Scientist: Which surface of the target does this antibody Fv cover?

Colleague: It covers a patch of strands and adjoining loops, mixing hydrophobic and charged side chains, on a DUF971 domain-containing protein from the Terrabacteria group. All structures here are modelled, and the effects on binding are computed from them, not measured.

Scientist: The target sequence is: MSPISEIVNPIGVELDETARVMRIRWDDGHLGEWRWTDLRRACPCALCAGEGNLPGVVTLETYLTPEQTTMERVKWIGRYALAPIWADGHDTGLFTYLRLREICQCAEHLPSTDDA

The starting antibody is: VH: QVQLLESGGKLVKPGGSLRLSCAASGFTFSKHYMIWIRQAPGKGLEWISYILGDNRYAIYADSLMGRFTISRDNAKNSLYLQMNSLRTEDTAVYYCAREMDVPTSPKFVIDIIDHWGQGTLVTVSS VL: DIVMTQSPLSLPVTPGEPASISCRSSQSVVDMNGNNMLEWYLQKPGQSPQLLIYLASNRASGVPDRFSGSGSGTDFTLKISRVEAEDAGVYYCMQSVQTPYTFGGGTKVEIK

Here is the predicted structure of the unmutated complex.
Amino acid sequence: MSPISEIVNPIGVELDETARVMRIRWDDGHLGEWRWTDLRRACPCALCAGEGNLPGVVTLETYLTPEQTTMERVKWIGRYALAPIWADGHDTGLFTYLRLREICQCAEHLPSTDDA
Amino acid sequence: QVQLLESGGKLVKPGGSLRLSCAASGFTFSKHYMIWIRQAPGKGLEWISYILGDNRYAIYADSLMGRFTISRDNAKNSLYLQMNSLRTEDTAVYYCAREMDVPTSPKFVIDIIDHWGQGTLVTVSS
Amino acid sequence: DIVMTQSPLSLPVTPGEPASISCRSSQSVVDMNGNNMLEWYLQKPGQSPQLLIYLASNRASGVPDRFSGSGSGTDFTLKISRVEAEDAGVYYCMQSVQTPYTFGGGTKVEIK
Repeated sequence: MSPISEIVNPIGVELDETARVMRIRWDDGHLGEWRWTDLRRACPCALCAGEGNLPGVVTLETYLTPEQTTMERVKWIGRYALAPIWADGHDTGLFTYLRLREICQCAEHLPSTDDA
Repeated sequence: QVQLLESGGKLVKPGGSLRLSCAASGFTFSKHYMIWIRQAPGKGLEWISYILGDNRYAIYADSLMGRFTISRDNAKNSLYLQMNSLRTEDTAVYYCAREMDVPTSPKFVIDIIDHWGQGTLVTVSS
Repeated sequence: DIVMTQSPLSLPVTPGEPASISCRSSQSVVDMNGNNMLEWYLQKPGQSPQLLIYLASNRASGVPDRFSGSGSGTDFTLKISRVEAEDAGVYYCMQSVQTPYTFGGGTKVEIK
């Protein structure tokens, strides 16, 4: 529970196959949640999101197959980030912990105008 | 059979530049994160940098940031280290290494360094 | 950065006798899932490092069972139950819990 830094760190991770969400318990007590499909659409890799003047292949209108949106496993990358491993073999999208906190889909994470 | 073969090490003068290459074979290169590690003569091992599955994510030792650039070409199964503004303290054998996924549970994986290349010697001297 | 401290720096050993190498980290190397992110490598004379032990206690493929790793958190030990001539070299511990990955200073094991 003791914060080593001001950066929030995960202390537990769950992949819920029925709800198709990833949940993270953070060391500040918050429970974060992300739908697998939304994480795939937010994949930051060069192929999915684009790089420079090269457009990405994943947009809001792109049809994503079940295999592209099924999160089979998660790889930890130091105390820095995680990378989903998708059923289509895609594993190049790195989500920093800071980024995951920014895009959390829980109601408590996005109050209307308060600083919480 | 996993093979990593470094090349490009040679004698260069201080302030010079050099690019090292690492040819990978015997595995699906694009599926593995890659690392450069160096060893000065008679000294211990020092991590330099690591690159994920593509060129968007590279992390460097702070003392080397700005002088060295790690990159990869997945079509050529090759890892590179561009070294600029070389100093005598950069004299070392440079190793490339790969990381391998190890499952820690059915749903979670971590990486470990499981294989090192032979090394290539860089000497920085006037 | 996590500082890894090995002892002893040099370890002369008679063939057939046990050897023990200590590695201490300046902070915990346990990840968020409880794994000890600690590896042991052997660098034989004139060779590149090779993996011996991963996750503190698991032997890599092809590593003889005379090698064992133990410990948790910040204190780790590599043991060789009966040292053989081919075990000579420099042993390094490494943490991989966070970047930069950092190595211990090495322990040189010398036979006789």

H: and L: mark heavy- and light-chain residues, numbered sequentially along each chain; target residues have no prefix. Each candidate is compared with the baseline, the best design so far. What does L:D31N do?

Colleague: L:Asp31, in CDR-L1, only grazes Trp76. The replacement is predicted to be beneficial and enters the baseline. L:Asn31 rests against Trp76, as does L:Met37 now, while L:Met32 reaches Leu82. A neutral amide probably suits the aromatic ring better than a carboxylate.

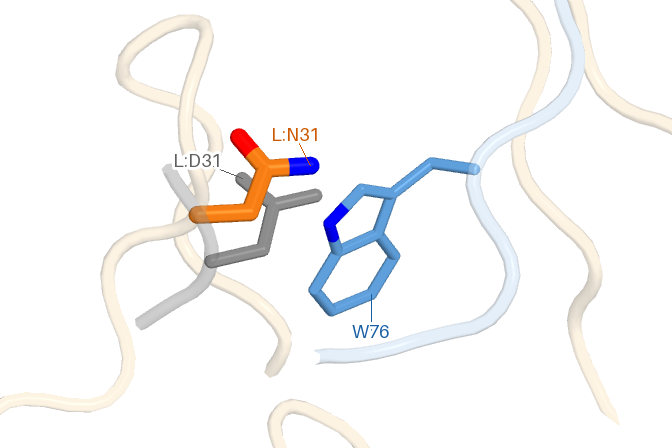
L:D31N beside Trp76, with the old side chain gray, the new one orange and the target blue. Dashes in these pictures mark polar contacts in a single prediction; only those that persist from model to model count as bonds in the text.

Scientist: What about H:D111L in CDR-H3?

Colleague: H:Asp111 lies against Lys75 and forms a salt bridge with it. This candidate underperforms in silico and is dropped. Leucine merely brushes Lys75, Trp76 and Ile77, apparently too little to repay the lost charge pairing.

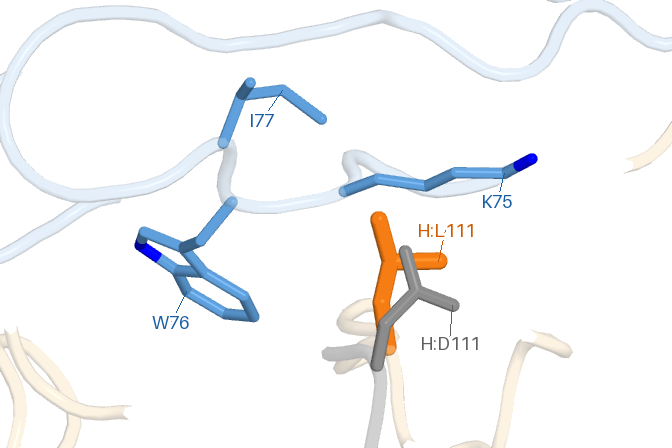
H:D111L near Lys75, Trp76 and Ile77.

Scientist: And H:F108Y, in the same loop?

Colleague: H:Phe108 sits on the strand residues Val13, Val74 and Trp76. Tyrosine is predicted to weaken binding greatly, so phenylalanine stays. No reliable model of the complex emerges, though a hydroxyl may be costly to bury in this hydrophobic patch.

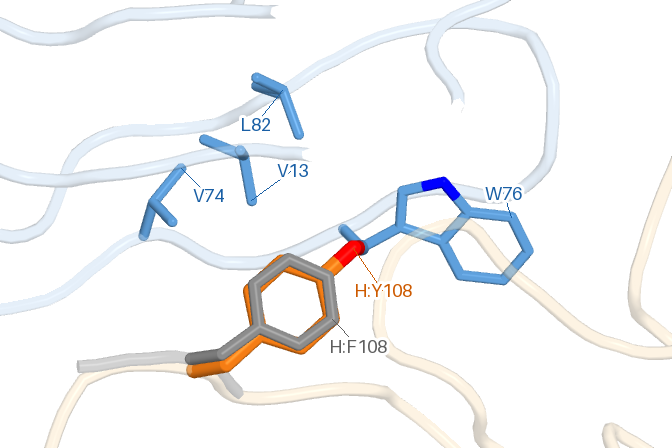
H:F108Y with Val13, Val74, Trp76 and Leu82.

Scientist: How does H:F108S compare with the baseline?

Colleague: It removes the ring from that same patch, is predicted to be strongly deleterious, and is discarded. Serine hydrogen-bonds to Trp76, but that seems a poor substitute for covering the valines.

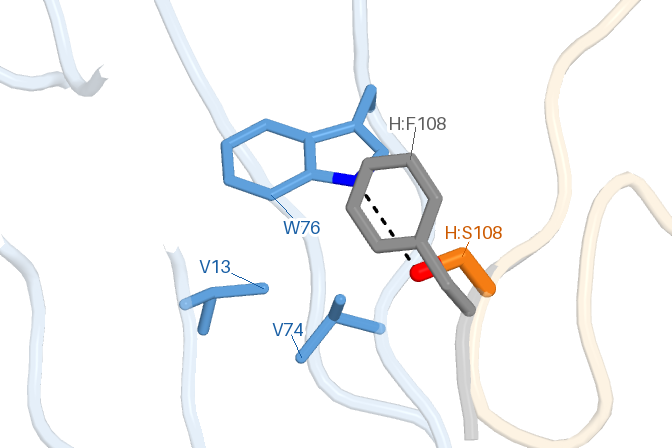
H:F108S with Val13, Val74 and Trp76.

Scientist: What happens with H:P103E/H:K107Y/L:N33F?

Colleague: In CDR-H3, H:Pro103 has no lasting contact, while H:Lys107 touches Leu15, pairs with Glu17 and bonds to Val74 backbone to backbone. L:Asn33 skims Val13. The candidate outperforms in silico and becomes the baseline. H:Glu103 forms a salt bridge with Arg73; H:Tyr107 keeps lysine's partners, now hydrogen-bonding to Glu17; and L:Phe33 covers Val13, Val74 and Trp76. Charge pairing and hydrophobic burial may both help, but this comparison cannot divide the credit.

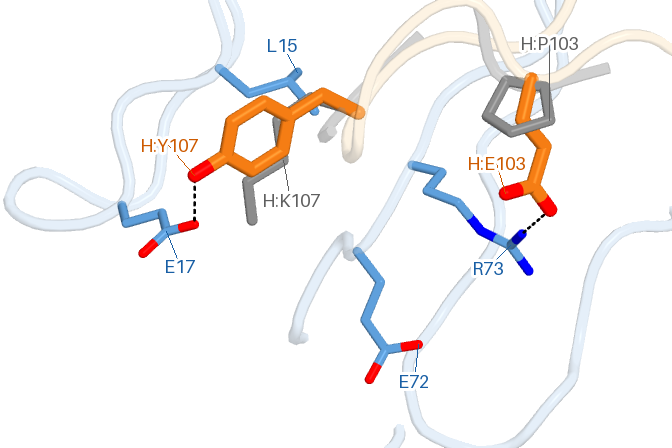
H:P103E/H:K107Y with Leu15, Glu17, Glu72 and Arg73.

Scientist: What does H:I59S do in CDR-H2?

Colleague: H:Ile59 leans on Tyr80. The serine version is expected to be a much weaker binder and is set aside. Its placement is uncertain, but Tyr80 plausibly needs a sizeable nonpolar partner.

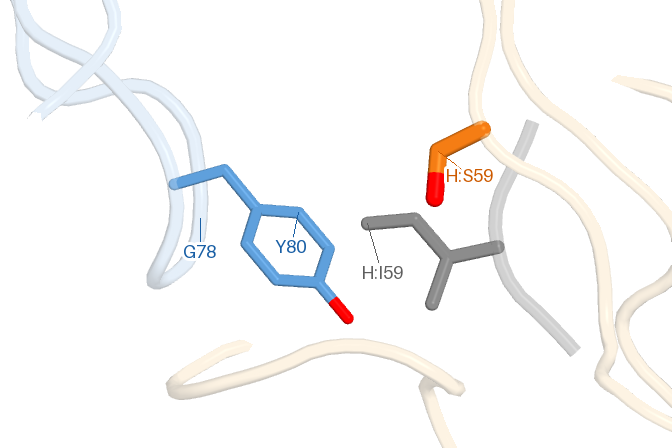
H:I59S near Gly78 and Tyr80.

Scientist: And H:I59T/H:F108W/L:F33W?

Colleague: H:Ile59 meets Tyr80, both phenylalanines meet Val13 and Val74, and L:Phe33 also touches Trp76. The combination underperforms badly in silico, so the baseline stands. There is no dependable bound arrangement to inspect. The tryptophans might crowd each other, or threonine might serve Tyr80 poorly.

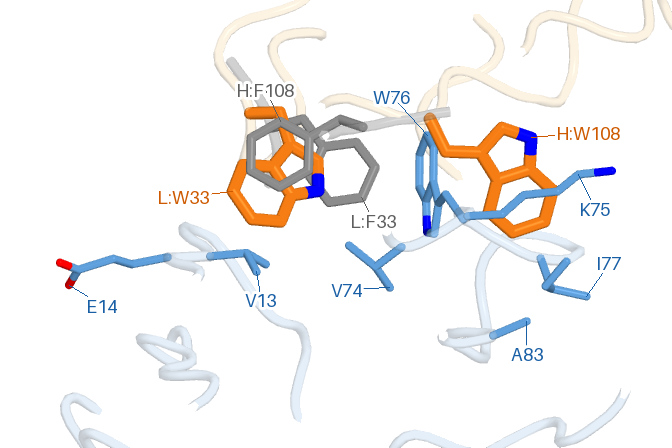
H:F108W/L:F33W laid onto the earlier design's pose, near Val13, Val74 and Trp76.

Scientist: What comes of H:G53K?

Colleague: H:Gly53, in CDR-H2, has no regular partner on the target. Lysine is predicted to be neutral and is not kept. It forms a salt bridge with Asp91, perhaps offset by the cost of desolvating and ordering a flexible side chain.

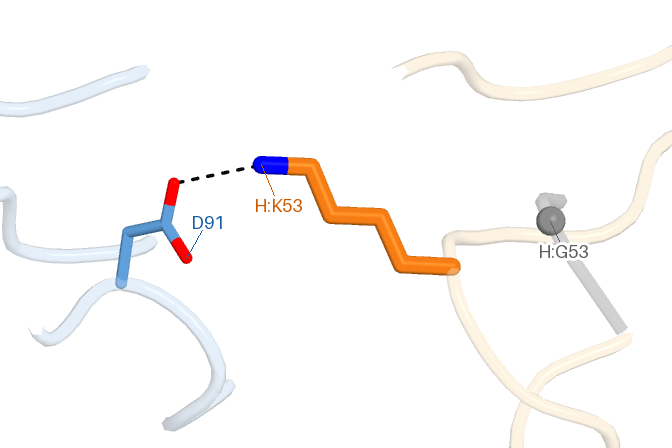
H:G53K beside Asp91.

Scientist: How about H:Y57H, nearby?

Colleague: H:Tyr57 rests on Leu94, in a target loop. Histidine is predicted to strengthen binding and is carried forward. It keeps that contact, while neighbouring H:Arg56 gains a salt bridge with Glu51. The smaller ring may act indirectly, letting the arginine settle.

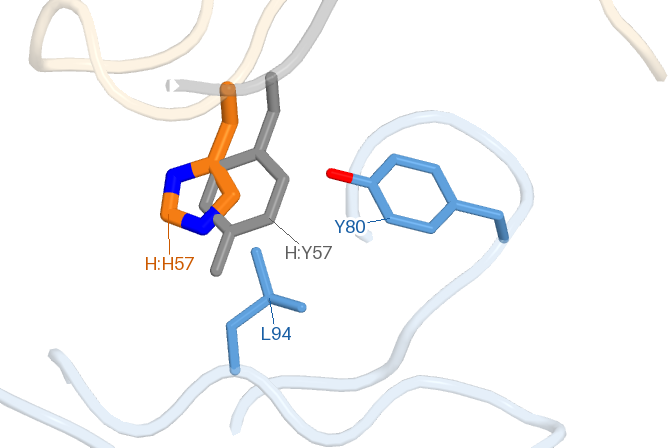
H:Y57H with Tyr80 and Leu94.

Scientist: What is the prediction for H:Y33M/L:M32K/L:F33W?

Colleague: H:Tyr33, in CDR-H1, lies on Lys75 and Ile77. L:Met32 nestles among Pro10 through Val13, Trp76, Leu82 and Tyr97, while L:Phe33 covers the adjoining valines and Trp76. The set is predicted to be highly deleterious and is dropped. The modelling cannot place it reliably. Burying lysine in methionine's largely nonpolar pocket is a plausible cause, but is not isolated.

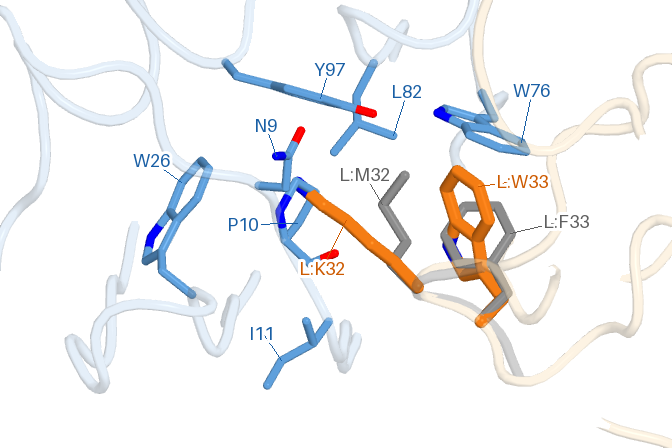
L:M32K/L:F33W laid onto the earlier design's pose, near Pro10, Trp76, Leu82 and Tyr97.

Scientist: And for H:I59L/H:D101A/H:Y107K?

Colleague: H:Ile59 touches Tyr80, H:Asp101 in CDR-H3 forms a salt bridge with Lys75, and H:Tyr107 meets Leu15 and Glu17. Together the replacements are predicted to be neutral, leaving the baseline unchanged. Leucine still contacts Tyr80, alanine hardly reaches Lys75, and lysine pairs with Glu17 again. Gains and losses could be cancelling.

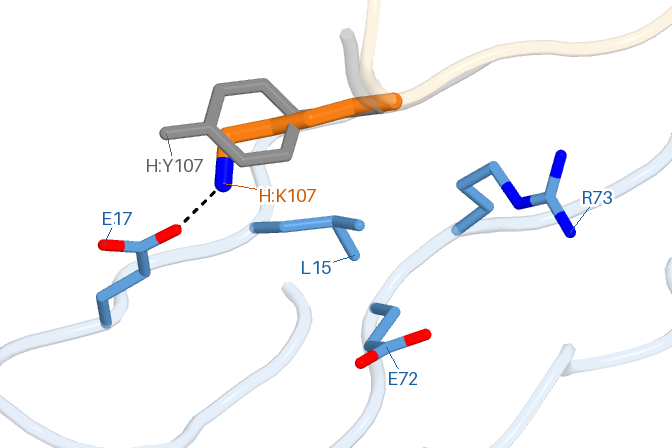
H:Y107K with Leu15, Glu17, Glu72 and Arg73.

Scientist: How does H:Y33G/H:R56G/L:F33Y fare?

Colleague: H:Tyr33 contacts Lys75 and Ile77, H:Arg56 pairs with Glu51, and L:Phe33 covers the hydrophobic patch. This candidate is expected to be a far weaker binder and is not adopted. The antibody shifts, neither glycine holds a contact, and L:Tyr33 hydrogen-bonds to the Val13 backbone instead of covering the patch. Any of these changes could contribute.

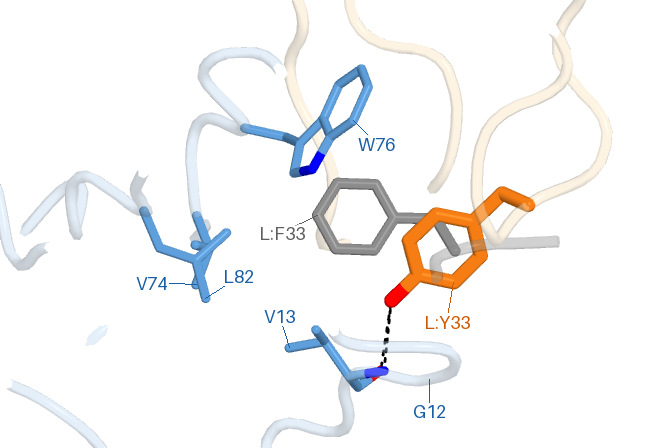
L:F33Y with Gly12, Val13, Val74, Trp76 and Leu82.

Scientist: What about L:Q98H in CDR-L3?

Colleague: L:Gln98 makes only glancing contact with Arg79. The candidate roughly matches the baseline in silico, so glutamine stays. Histidine just brushes Asn9, suggesting a peripheral position.

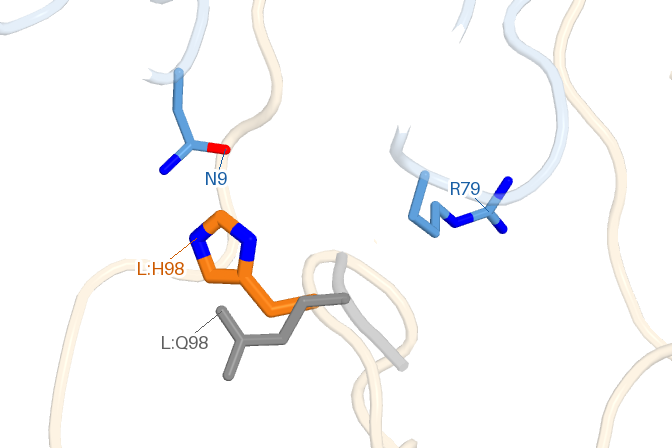
L:Q98H near Asn9 and Arg79.

Scientist: What does H:V109I change?

Colleague: H:Val109 touches Lys75, and its backbone hydrogen-bonds to those of Val74 and Trp76. Isoleucine is predicted to be neutral and is not retained. It keeps those interactions and reaches Arg73, but H:Phe108 and L:Phe33 lose contact with Val74. The backbone pairing probably matters more than an extra carbon.

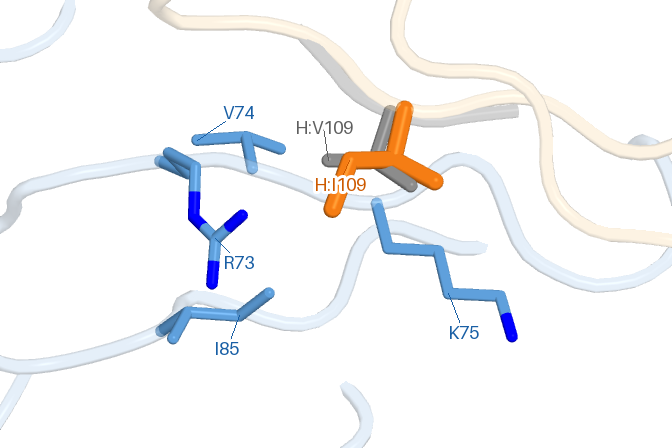
H:V109I with Arg73, Val74, Lys75 and Ile85.

Scientist: And H:D101L?

Colleague: H:Asp101 lies against Lys75, pairing with its charge. Leucine is predicted to weaken binding sharply, so aspartate remains. Contact with Lys75 survives, but the salt bridge goes. Since alanine is tolerated in the earlier combination, either its companion replacements compensate or greasy bulk beside the lysine adds a penalty of its own.

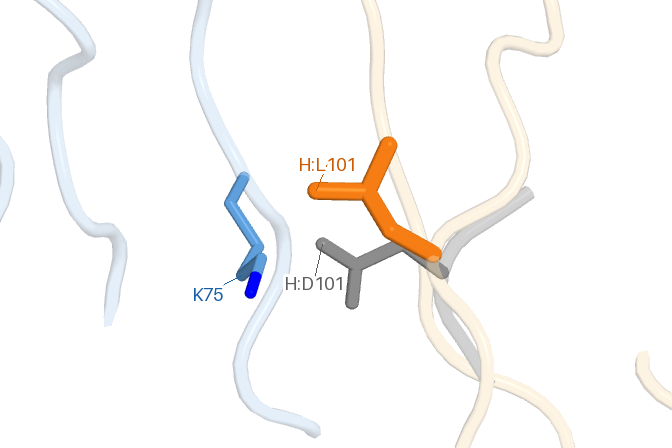
H:D101L beside Lys75.

Scientist: What happens with L:F33S?

Colleague: L:Phe33 spans Val13, Val74 and Trp76. Serine underperforms in silico and is left out. It makes no persistent contact, and H:Tyr107 loses its hydrogen bond to Glu17. This single replacement suggests that the phenyl ring contributes in its own right.

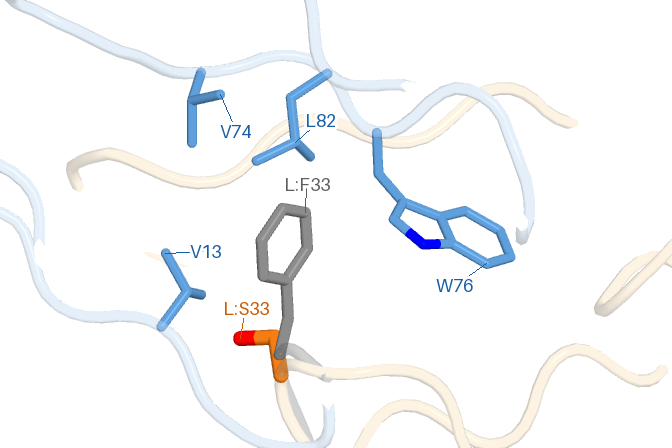
L:F33S with Val13, Val74, Trp76 and Leu82.

Scientist: Which design is best overall?

Colleague: The one carrying H:Y57H/H:P103E/H:K107Y/L:D31N/L:N33F. It far outperforms the start in silico, and its interface is predicted with confidence. Its sequence is: VH: QVQLLESGGKLVKPGGSLRLSCAASGFTFSKHYMIWIRQAPGKGLEWISYILGDNRHAIYADSLMGRFTISRDNAKNSLYLQMNSLRTEDTAVYYCAREMDVETSPYFVIDIIDHWGQGTLVTVSS VL: DIVMTQSPLSLPVTPGEPASISCRSSQSVVNMFGNNMLEWYLQKPGQSPQLLIYLASNRASGVPDRFSGSGSGTDFTLKISRVEAEDAGVYYCMQSVQTPYTFGGGTKVEIK

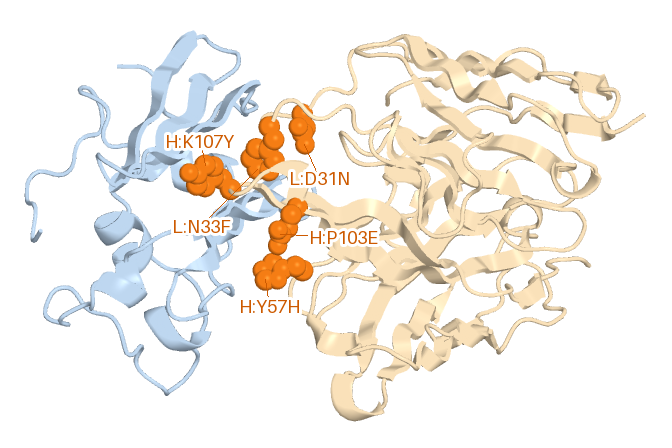
The whole final complex, with the target pale blue, the binder pale orange and the side chains that differ from the start as orange spheres.

Scientist: So what does this target want from a binder?

Colleague: The predictions favor a hydrophobic centre: phenylalanines at H:108 and L:33 over Val13 and Val74, L:Met32 in the neighbouring pocket, and neutral L:Asn31 against Trp76. The CDR-H3 backbone pairs with the target strand at Val74 and Trp76. Alongside, H:Tyr33 covers Lys75 and Ile77, and Tyr80 appears to want an aliphatic side chain at H:59.

Around that centre they favor complementary polar groups: H:Asp101 for Lys75, H:Glu103 for Arg73, a hydrogen-bond donor at H:107 for Glu17, and H:Arg56 for Glu51, with histidine at H:57. They argue against leucine in place of H:Asp101 or H:Asp111, serine at H:59, H:108 or L:33, and even an added hydroxyl on H:Phe108. An extra contact, such as a salt bridge from H:53, need not improve predicted binding.